Q: What chemical problem does this site on a DUF3572 family protein pose for a nanobody?

A: Its helices and loops mix oily side chains with charged groups and exposed backbone. A binder has to cover the oily parts without stranding polar groups that would otherwise bond to water. The structures and outcomes discussed here are computed, not measured, and real binding may differ.

Q: The target sequence is: MQQDQAEALAVQALAFIASDPELLPRFLSLTGIEADQIRQAAREPGFLAGVLQFILAHEPTLIRFSEETQTDPALVSRALNALPFGDNRYEQSI

The starting nanobody is: QVQLQESGGGLVQAGGSLRLSCAASGNTSSIKIMGWYRQAPGKEREFVAGIRGSRTDYADSVKGRFTISRDNAKNTVYLQMNSLKPEDTAVYYCAASNEFGFWGYWGQGTQVTVSS

The predicted pose of the binder on its target:
């Protein structure tokens, strides 16, 4: 998967979160940002990968995202790996 | 609490080299990405380099001249800065992000000054 395709999917996932009255507050709490700062935060490296990690962290959320956007759940995982800082499988503590 | 402690800043002539270090201590289990930002006078803070596992990323302006590396045993990241230019003059901040891309942990900054 090319990085620009992965970025587009992550932006779509961000919009999905932003439109959901339960997901958006949880996302903001985990990220520590205010709602009006999301556009600026999206310019920071790792943020878009973090959006996909948020989706992937909760299977019911992933399934709902996949159904609403007609996106294969496996594509979400591949998109994560194509983004800057997206590979977390063998992350050591730091 | 997480503490990030920078070291290695200073004054260097153009073309020279410096190596910055950042040690992370405290409850570091939430830290997934470590890296460096810099802020020159009158400019916005900008990303310089970051590392997560084996993956690295660099700002275009430093690519090929700066190298980020990590010593996992010491919870320490390094920024090797070569071929320094006067435009590299800035306060350099160690920063860390959780797994969601939130850069919420910051050091105090270390001054790097590159003279012509």
């Amino acid at each position: 998967m090319q990085q620009d395709q992965a970025e587009a999917l992550a932006v779509q996932a961000l919009a999905f979160i932003a439109s959901d009255p339960e997901l958006l507050p949880r996302f903001l709490s985990l990220t520590g940002i205010e709602a009006d700062q999301i556009r600026q935060a999206a310019r920071e490296p790792g943020f878009l990968a973090g959006v996909l990690q948020f989706i992937l962290a909760h299977e019911p959320t992933l399934i709902r995202f996949s159904e609403e956007t007609q996106t294969d759940p496996a594509l979400v995982s591949r998109a994560l790996n194509a983004l800057p800082f997206g590979d977390n499988r063998y992350e050591q503590s730091i | 609490q997480v503490q990030l402690q920078e070291s290695g800043g200073g004054l260097v002539q153009a073309g020279g080299s410096l190596r910055l270090s950042c040690a992370a201590s405290g409850n570091t289990s939430s830290i997934k990405i470590m890296g460096w930002y810099r802020q020159a006078p009158g400019k916005e803070r900008e990303f310089v380099a970051g590392i997560r596992g084996s993956r690295t990323d660099y700002a275009d302006s430093v690519k090929g001249r700066f190298t980020i590396s990590r010593d996992n045993a010491k919870n320490t990241v390094y920024l090797q800065m070569n071929s320094l230019k006067p435009e590299d003059t800035a306060v350099y901040y160690c920063a860390a992000s959780n797994e969601f891309g939130f850069w919420g942990y910051w050091g105090q900054g270390t001054q790097v000054t590159v003279s012509s």

Numbering is sequential along each chain, with no antibody scheme. Each trial alters the nanobody and is compared with the current lead, the best design so far. What is G101T predicted to do to binding?

A: It weakens predicted binding. The binder's G101, in CDR3, only grazes target G46 and F47, and with threonine there the model cannot place the nanobody reliably. Glycine may be needed for its small size or its backbone freedom.

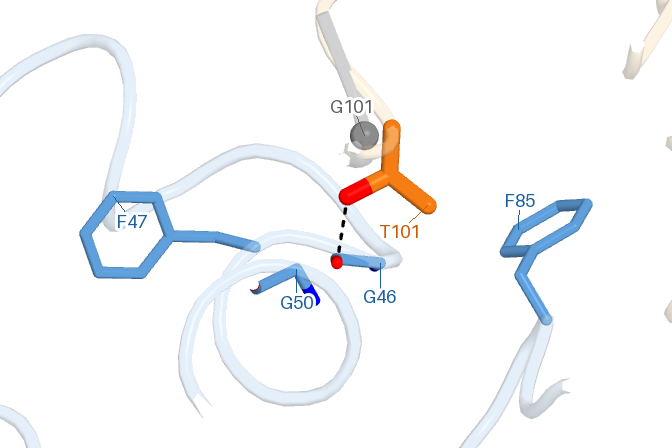
G101T, with the old side chain in gray, the new one in orange, and target G46, F47, G50 and F85 in blue. Dashes in these pictures mark polar contacts in a single prediction; the text follows the consensus of the predictions, so the two can differ.

Q: Is the G101L variant expected to keep, gain or lose binding?

A: It is likely to lose a great deal. The light touch on target G46 and F47 again gives way to an uncertain pose. Leucine fares worse than the smaller threonine, which suggests a lack of room.

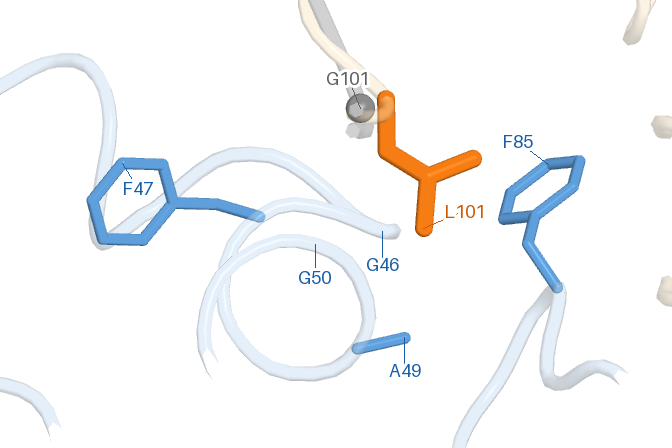
G101L beside target G46, F47, A49, G50 and F85.

Q: What is the expected binding outcome of G53P?

A: Probably much diminished binding. The binder's G53, in CDR2, has no lasting contact with the target, so lost contacts cannot explain why the variant has no dependable pose. Proline restricts the backbone and may distort the loop.

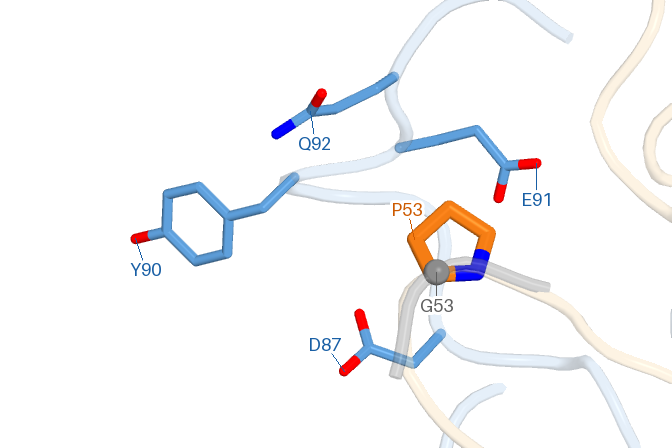
G53P laid onto the earlier design's pose, with target D87, Y90, E91 and Q92.

Q: For F100W, in which direction does predicted binding move?

A: Upward: it improves, and this becomes the current lead. In CDR3, both the old phenylalanine and the new tryptophan rest against target L30, T31, G50, Q53 and F54. The partners are unchanged, so the larger ring presumably fills this largely nonpolar helical patch more completely.

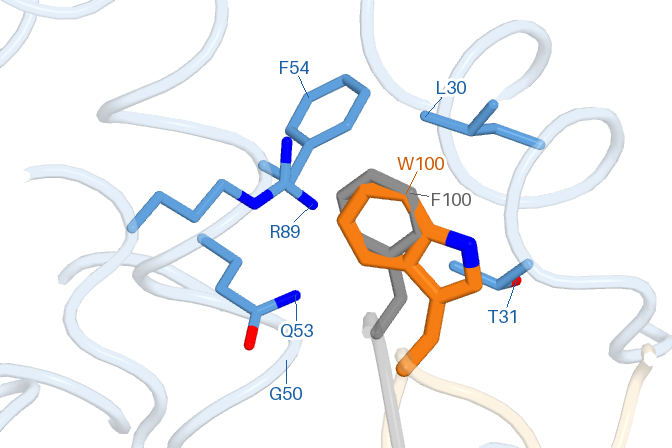
F100W among target L30, T31, G50, Q53, F54 and R89.

Q: With W100 in place, is the I33V variant predicted to bind worse?

A: Yes, far worse. The binder's I33, in CDR1, lies against target F85, and so does valine, so the contacts alone do not account for the drop. Losing a carbon may loosen the fit around that ring or within the nanobody.

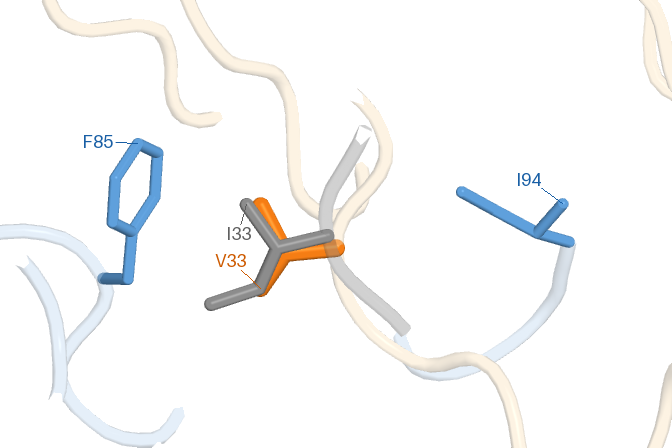
I33V near target F85 and I94.

Q: Is N98V predicted to be a gain-of-affinity substitution?

A: No, it sharply reduces predicted affinity. In the current lead, N98 of CDR3 hydrogen-bonds to the backbone of target T31. Valine's side chain cannot form that bond, which may be why the model finds no convincing arrangement.

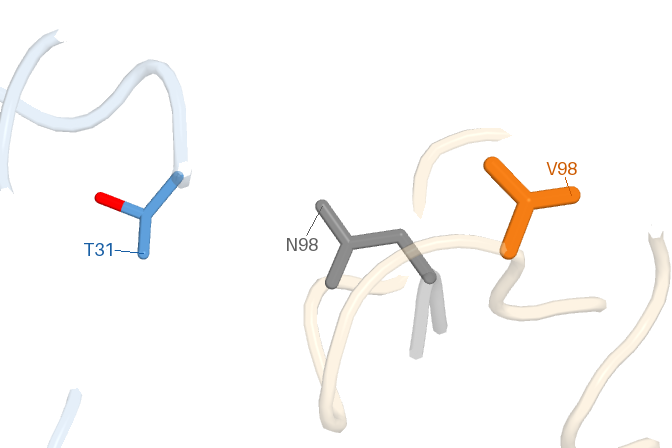
N98V next to target T31.

Q: What does G50L do to predicted binding?

A: It weakens it greatly. The binder's G50, in CDR2, just brushes target F85, and the leucine variant has no trustworthy pose. A side chain here probably takes up space that the target's ring needs.

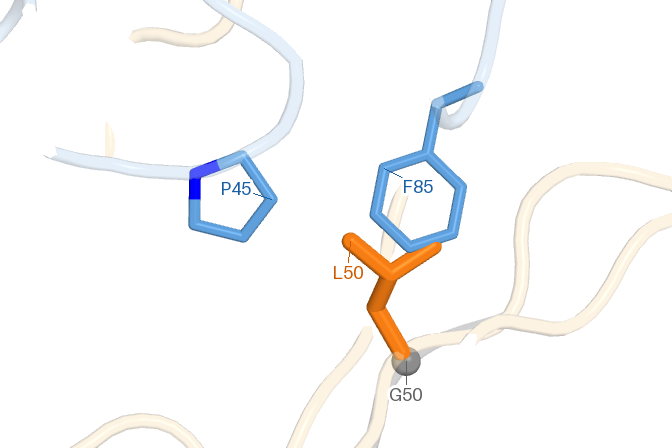
G50L overlaid on the earlier design's pose, with target P45 and F85.

Q: Should the N98Q variant be expected to keep, gain or lose binding?

A: It is likely to lose heavily. Glutamine retains the amide with which the binder's N98 bonds to the backbone of target T31, yet the pose becomes uncertain. It is one carbon longer, so exact reach appears to matter as well as polarity.

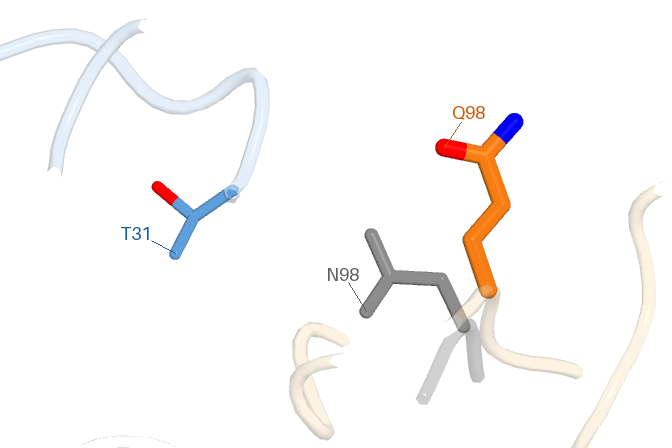
N98Q beside target T31.

Q: What binding outcome is expected of I33K?

A: Probably a steep decline. The binder's I33 offers target F85 a compact, oily surface, whereas lysine is flexible and charged and yields no reliable complex. Taken with valine, this suggests the position needs both the greasiness and the shape of isoleucine.

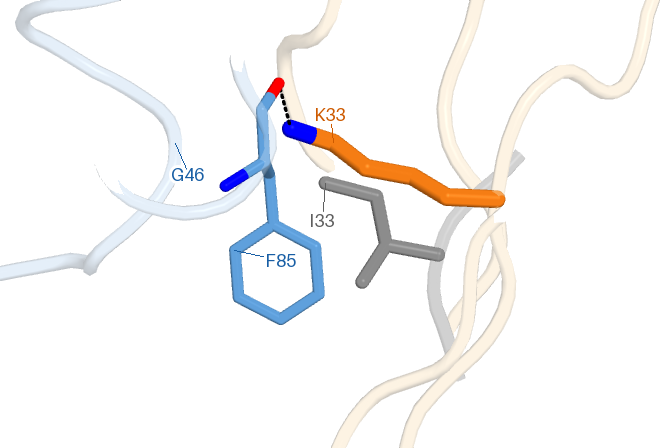
I33K with target G46 and F85.

Q: Which way does predicted binding shift for N98L?

A: Downward, and by a lot. Leucine branches like asparagine but cannot supply its hydrogen bond to the backbone of target T31, and the docking is left in doubt. A similar outline is apparently not enough.

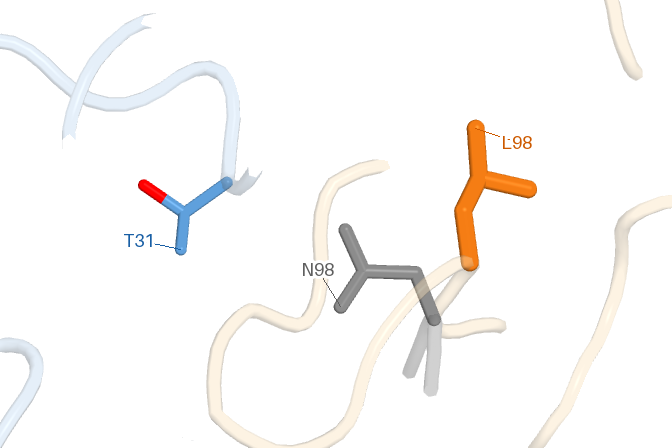
N98L near target T31.

Q: Is the F102W variant expected to bind worse?

A: Yes, worse. In the current lead, F102 of CDR3 sits against target I33, and tryptophan keeps that contact while also reaching target Q37 and A41. The contacts do not explain the loss, but they show that touching more of the target need not mean a better fit.

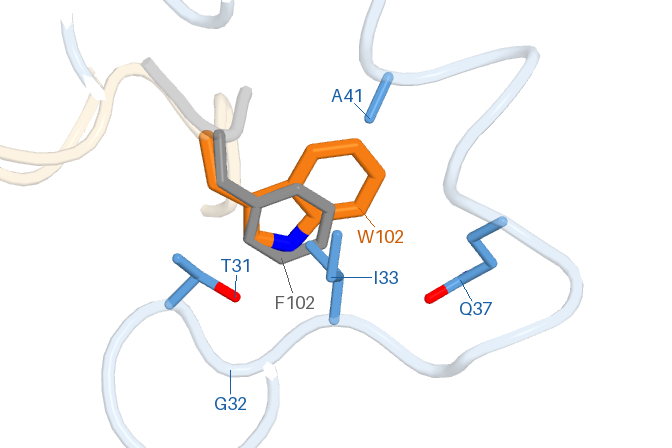
F102W alongside target T31, G32, I33, Q37 and A41.

Q: Does R52W count as a gain-of-affinity substitution in the predictions?

A: Yes, predicted affinity improves, and it joins W100 in the current lead. The binder's R52, in CDR2, leans on target F85 and D87, hydrogen-bonds to the F85 backbone and forms a salt bridge with D87. Tryptophan gives up those polar bonds and lies against target F85 and R89.

The surroundings shift too. Binder R55 takes over the salt bridge with D87 and meets target N88, while releasing the backbone of target N81 and L83. The backbone of binder E99 gains a hydrogen bond to target R89, and binder F47 loses contact with target F85. A broad ring plausibly suits both phenylalanine and the flat face of arginine, though the benefit may come partly from this rearrangement.

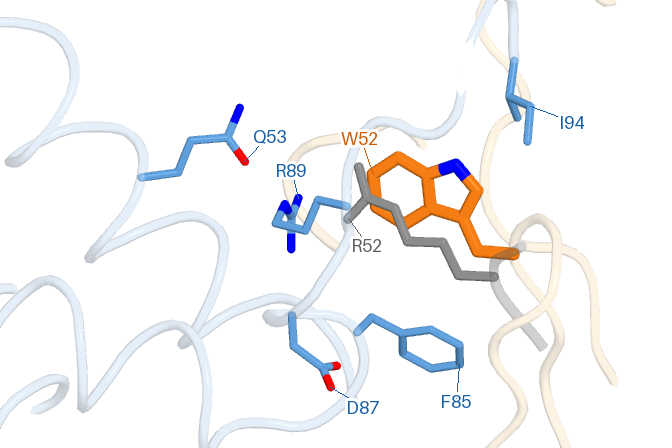
R52W among target Q53, F85, D87, R89 and I94.

Q: What is W103F predicted to do to binding?

A: It weakens predicted binding severely. The binder's W103, in CDR3, covers target E44 and P45 and hydrogen-bonds to the P45 backbone. Phenylalanine is smaller and lacks the ring NH, and the variant cannot be placed with confidence. Either loss could be responsible.

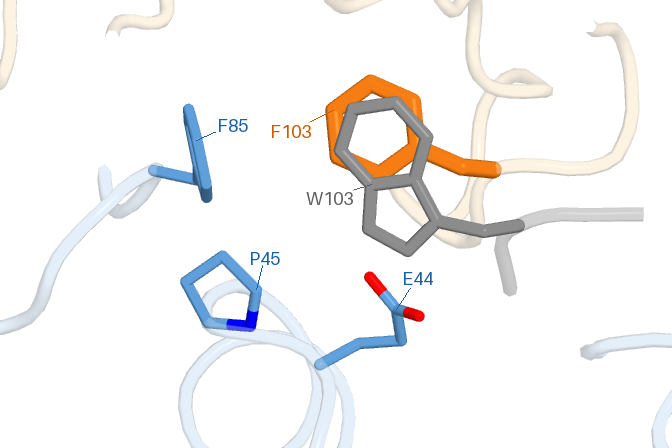
W103F beside target E44, P45 and F85.

Q: Is G53N expected to keep, gain or lose binding?

A: It is likely to keep it, and the current lead retains glycine. Where the binder's G53 makes no consistent contact, asparagine merely skims target N88. The position evidently accepts a side chain, so proline's problem is more likely its constrained backbone.

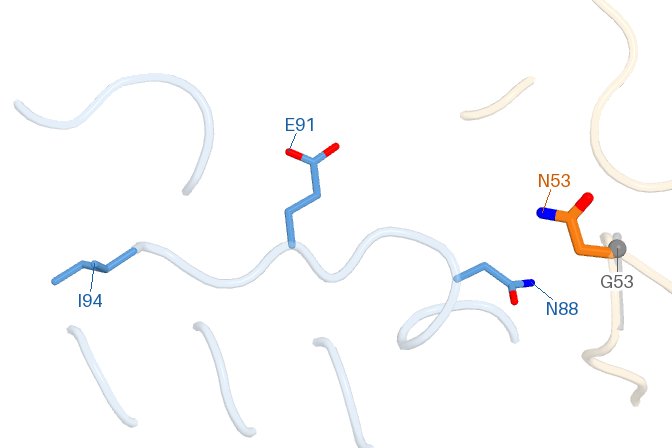
G53N near target N88, E91 and I94.

Q: What is the expected outcome for binding with N98F?

A: Probably a large loss. A bulky ring replaces the amide that bonds to the backbone of target T31, and no clear pose emerges. As with valine, glutamine and leucine, the likely cause is the absence of a short polar group in just the right place.

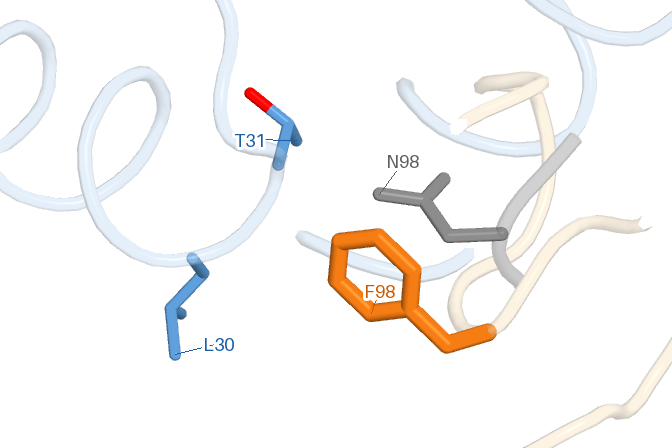
N98F with target L30 and T31.

Q: For W100Q, what is the direction of any change in predicted binding?

A: Downward: it deteriorates markedly. The binder's W100 spans target L30, T31, G50, Q53 and F54, while glutamine leaves the model unsure of the complex. Tryptophan outperforms phenylalanine here and glutamine falls far behind tryptophan, so the patch seems to reward a broad, nonpolar ring.

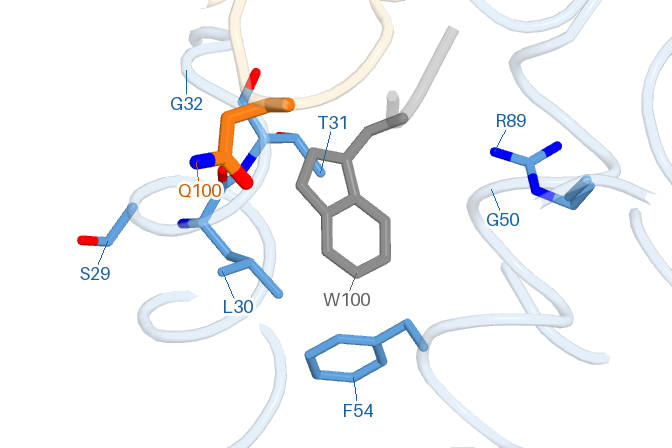
W100Q superimposed on the earlier design's pose, with target L30, T31, G50, F54 and R89.

Q: Is the G50F variant predicted to bind worse?

A: Yes, much worse. The faint contact between the binder's G50 and target F85 is replaced by an unsettled pose. Pairing two aromatic rings might look attractive, but as with leucine there appears to be no space.

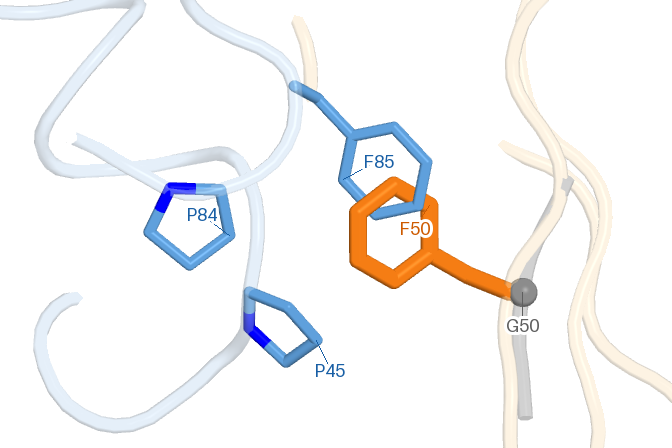
G50F set onto the earlier design's pose, with target P45, P84 and F85.

Q: Is D57E expected to be a gain-of-affinity substitution?

A: Yes, predicted affinity rises, and it enters the current lead. The binder's D57, in CDR2, rests on target F85, and glutamate touches both P84 and F85. The charge is unchanged and no salt bridge appears at this position, so the extra carbon probably helps by extending the packing along that loop.

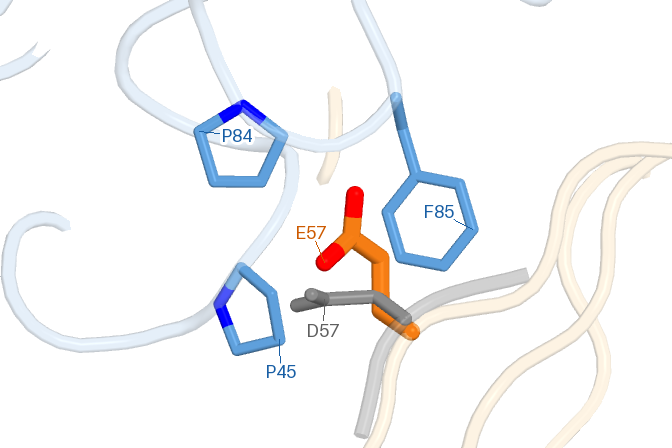
D57E beside target P45, P84 and F85.

Q: Which design comes out best overall?

A: The one carrying R52W/D57E/F100W. It is predicted to bind far better than the starting nanobody, with a confidently modelled interface.

Its sequence is: QVQLQESGGGLVQAGGSLRLSCAASGNTSSIKIMGWYRQAPGKEREFVAGIWGSRTEYADSVKGRFTISRDNAKNTVYLQMNSLKPEDTAVYYCAASNEWGFWGYWGQGTQVTVSS

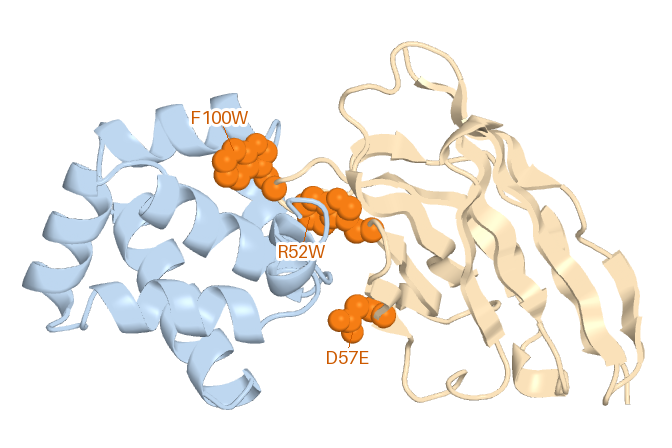
The whole final complex, with the target in pale blue, the binder in pale orange and the side chains that differ from the start as orange spheres.

Q: What does this target want from a binder?

A: The predictions favor close-fitting cover for its oily patches, supported by well-placed backbone hydrogen bonds. In CDR3, they favor W100 on the helical patch around target L30 and F54, phenylalanine over tryptophan at 102 beside target I33, N98 bonding to the backbone of target T31, and W103 bonding to that of target P45.

Around target F85, they favor the binder's I33, W52 reaching toward target R89, and E57 extending to target P84. Binder R55 also rests on F85 in the final model, no longer paired with D87. In the framework, binder Y37 hydrogen-bonds to target E44, binder E44 forms a salt bridge with target R43, and binder F47 lies on target P45, though no trial tests these.

The predictions argue against adding bulk at the binder's G50 or G101, putting proline at 53, shortening or charging its I33, trading away the rings at 100 or 103, and replacing N98, even with a close relative.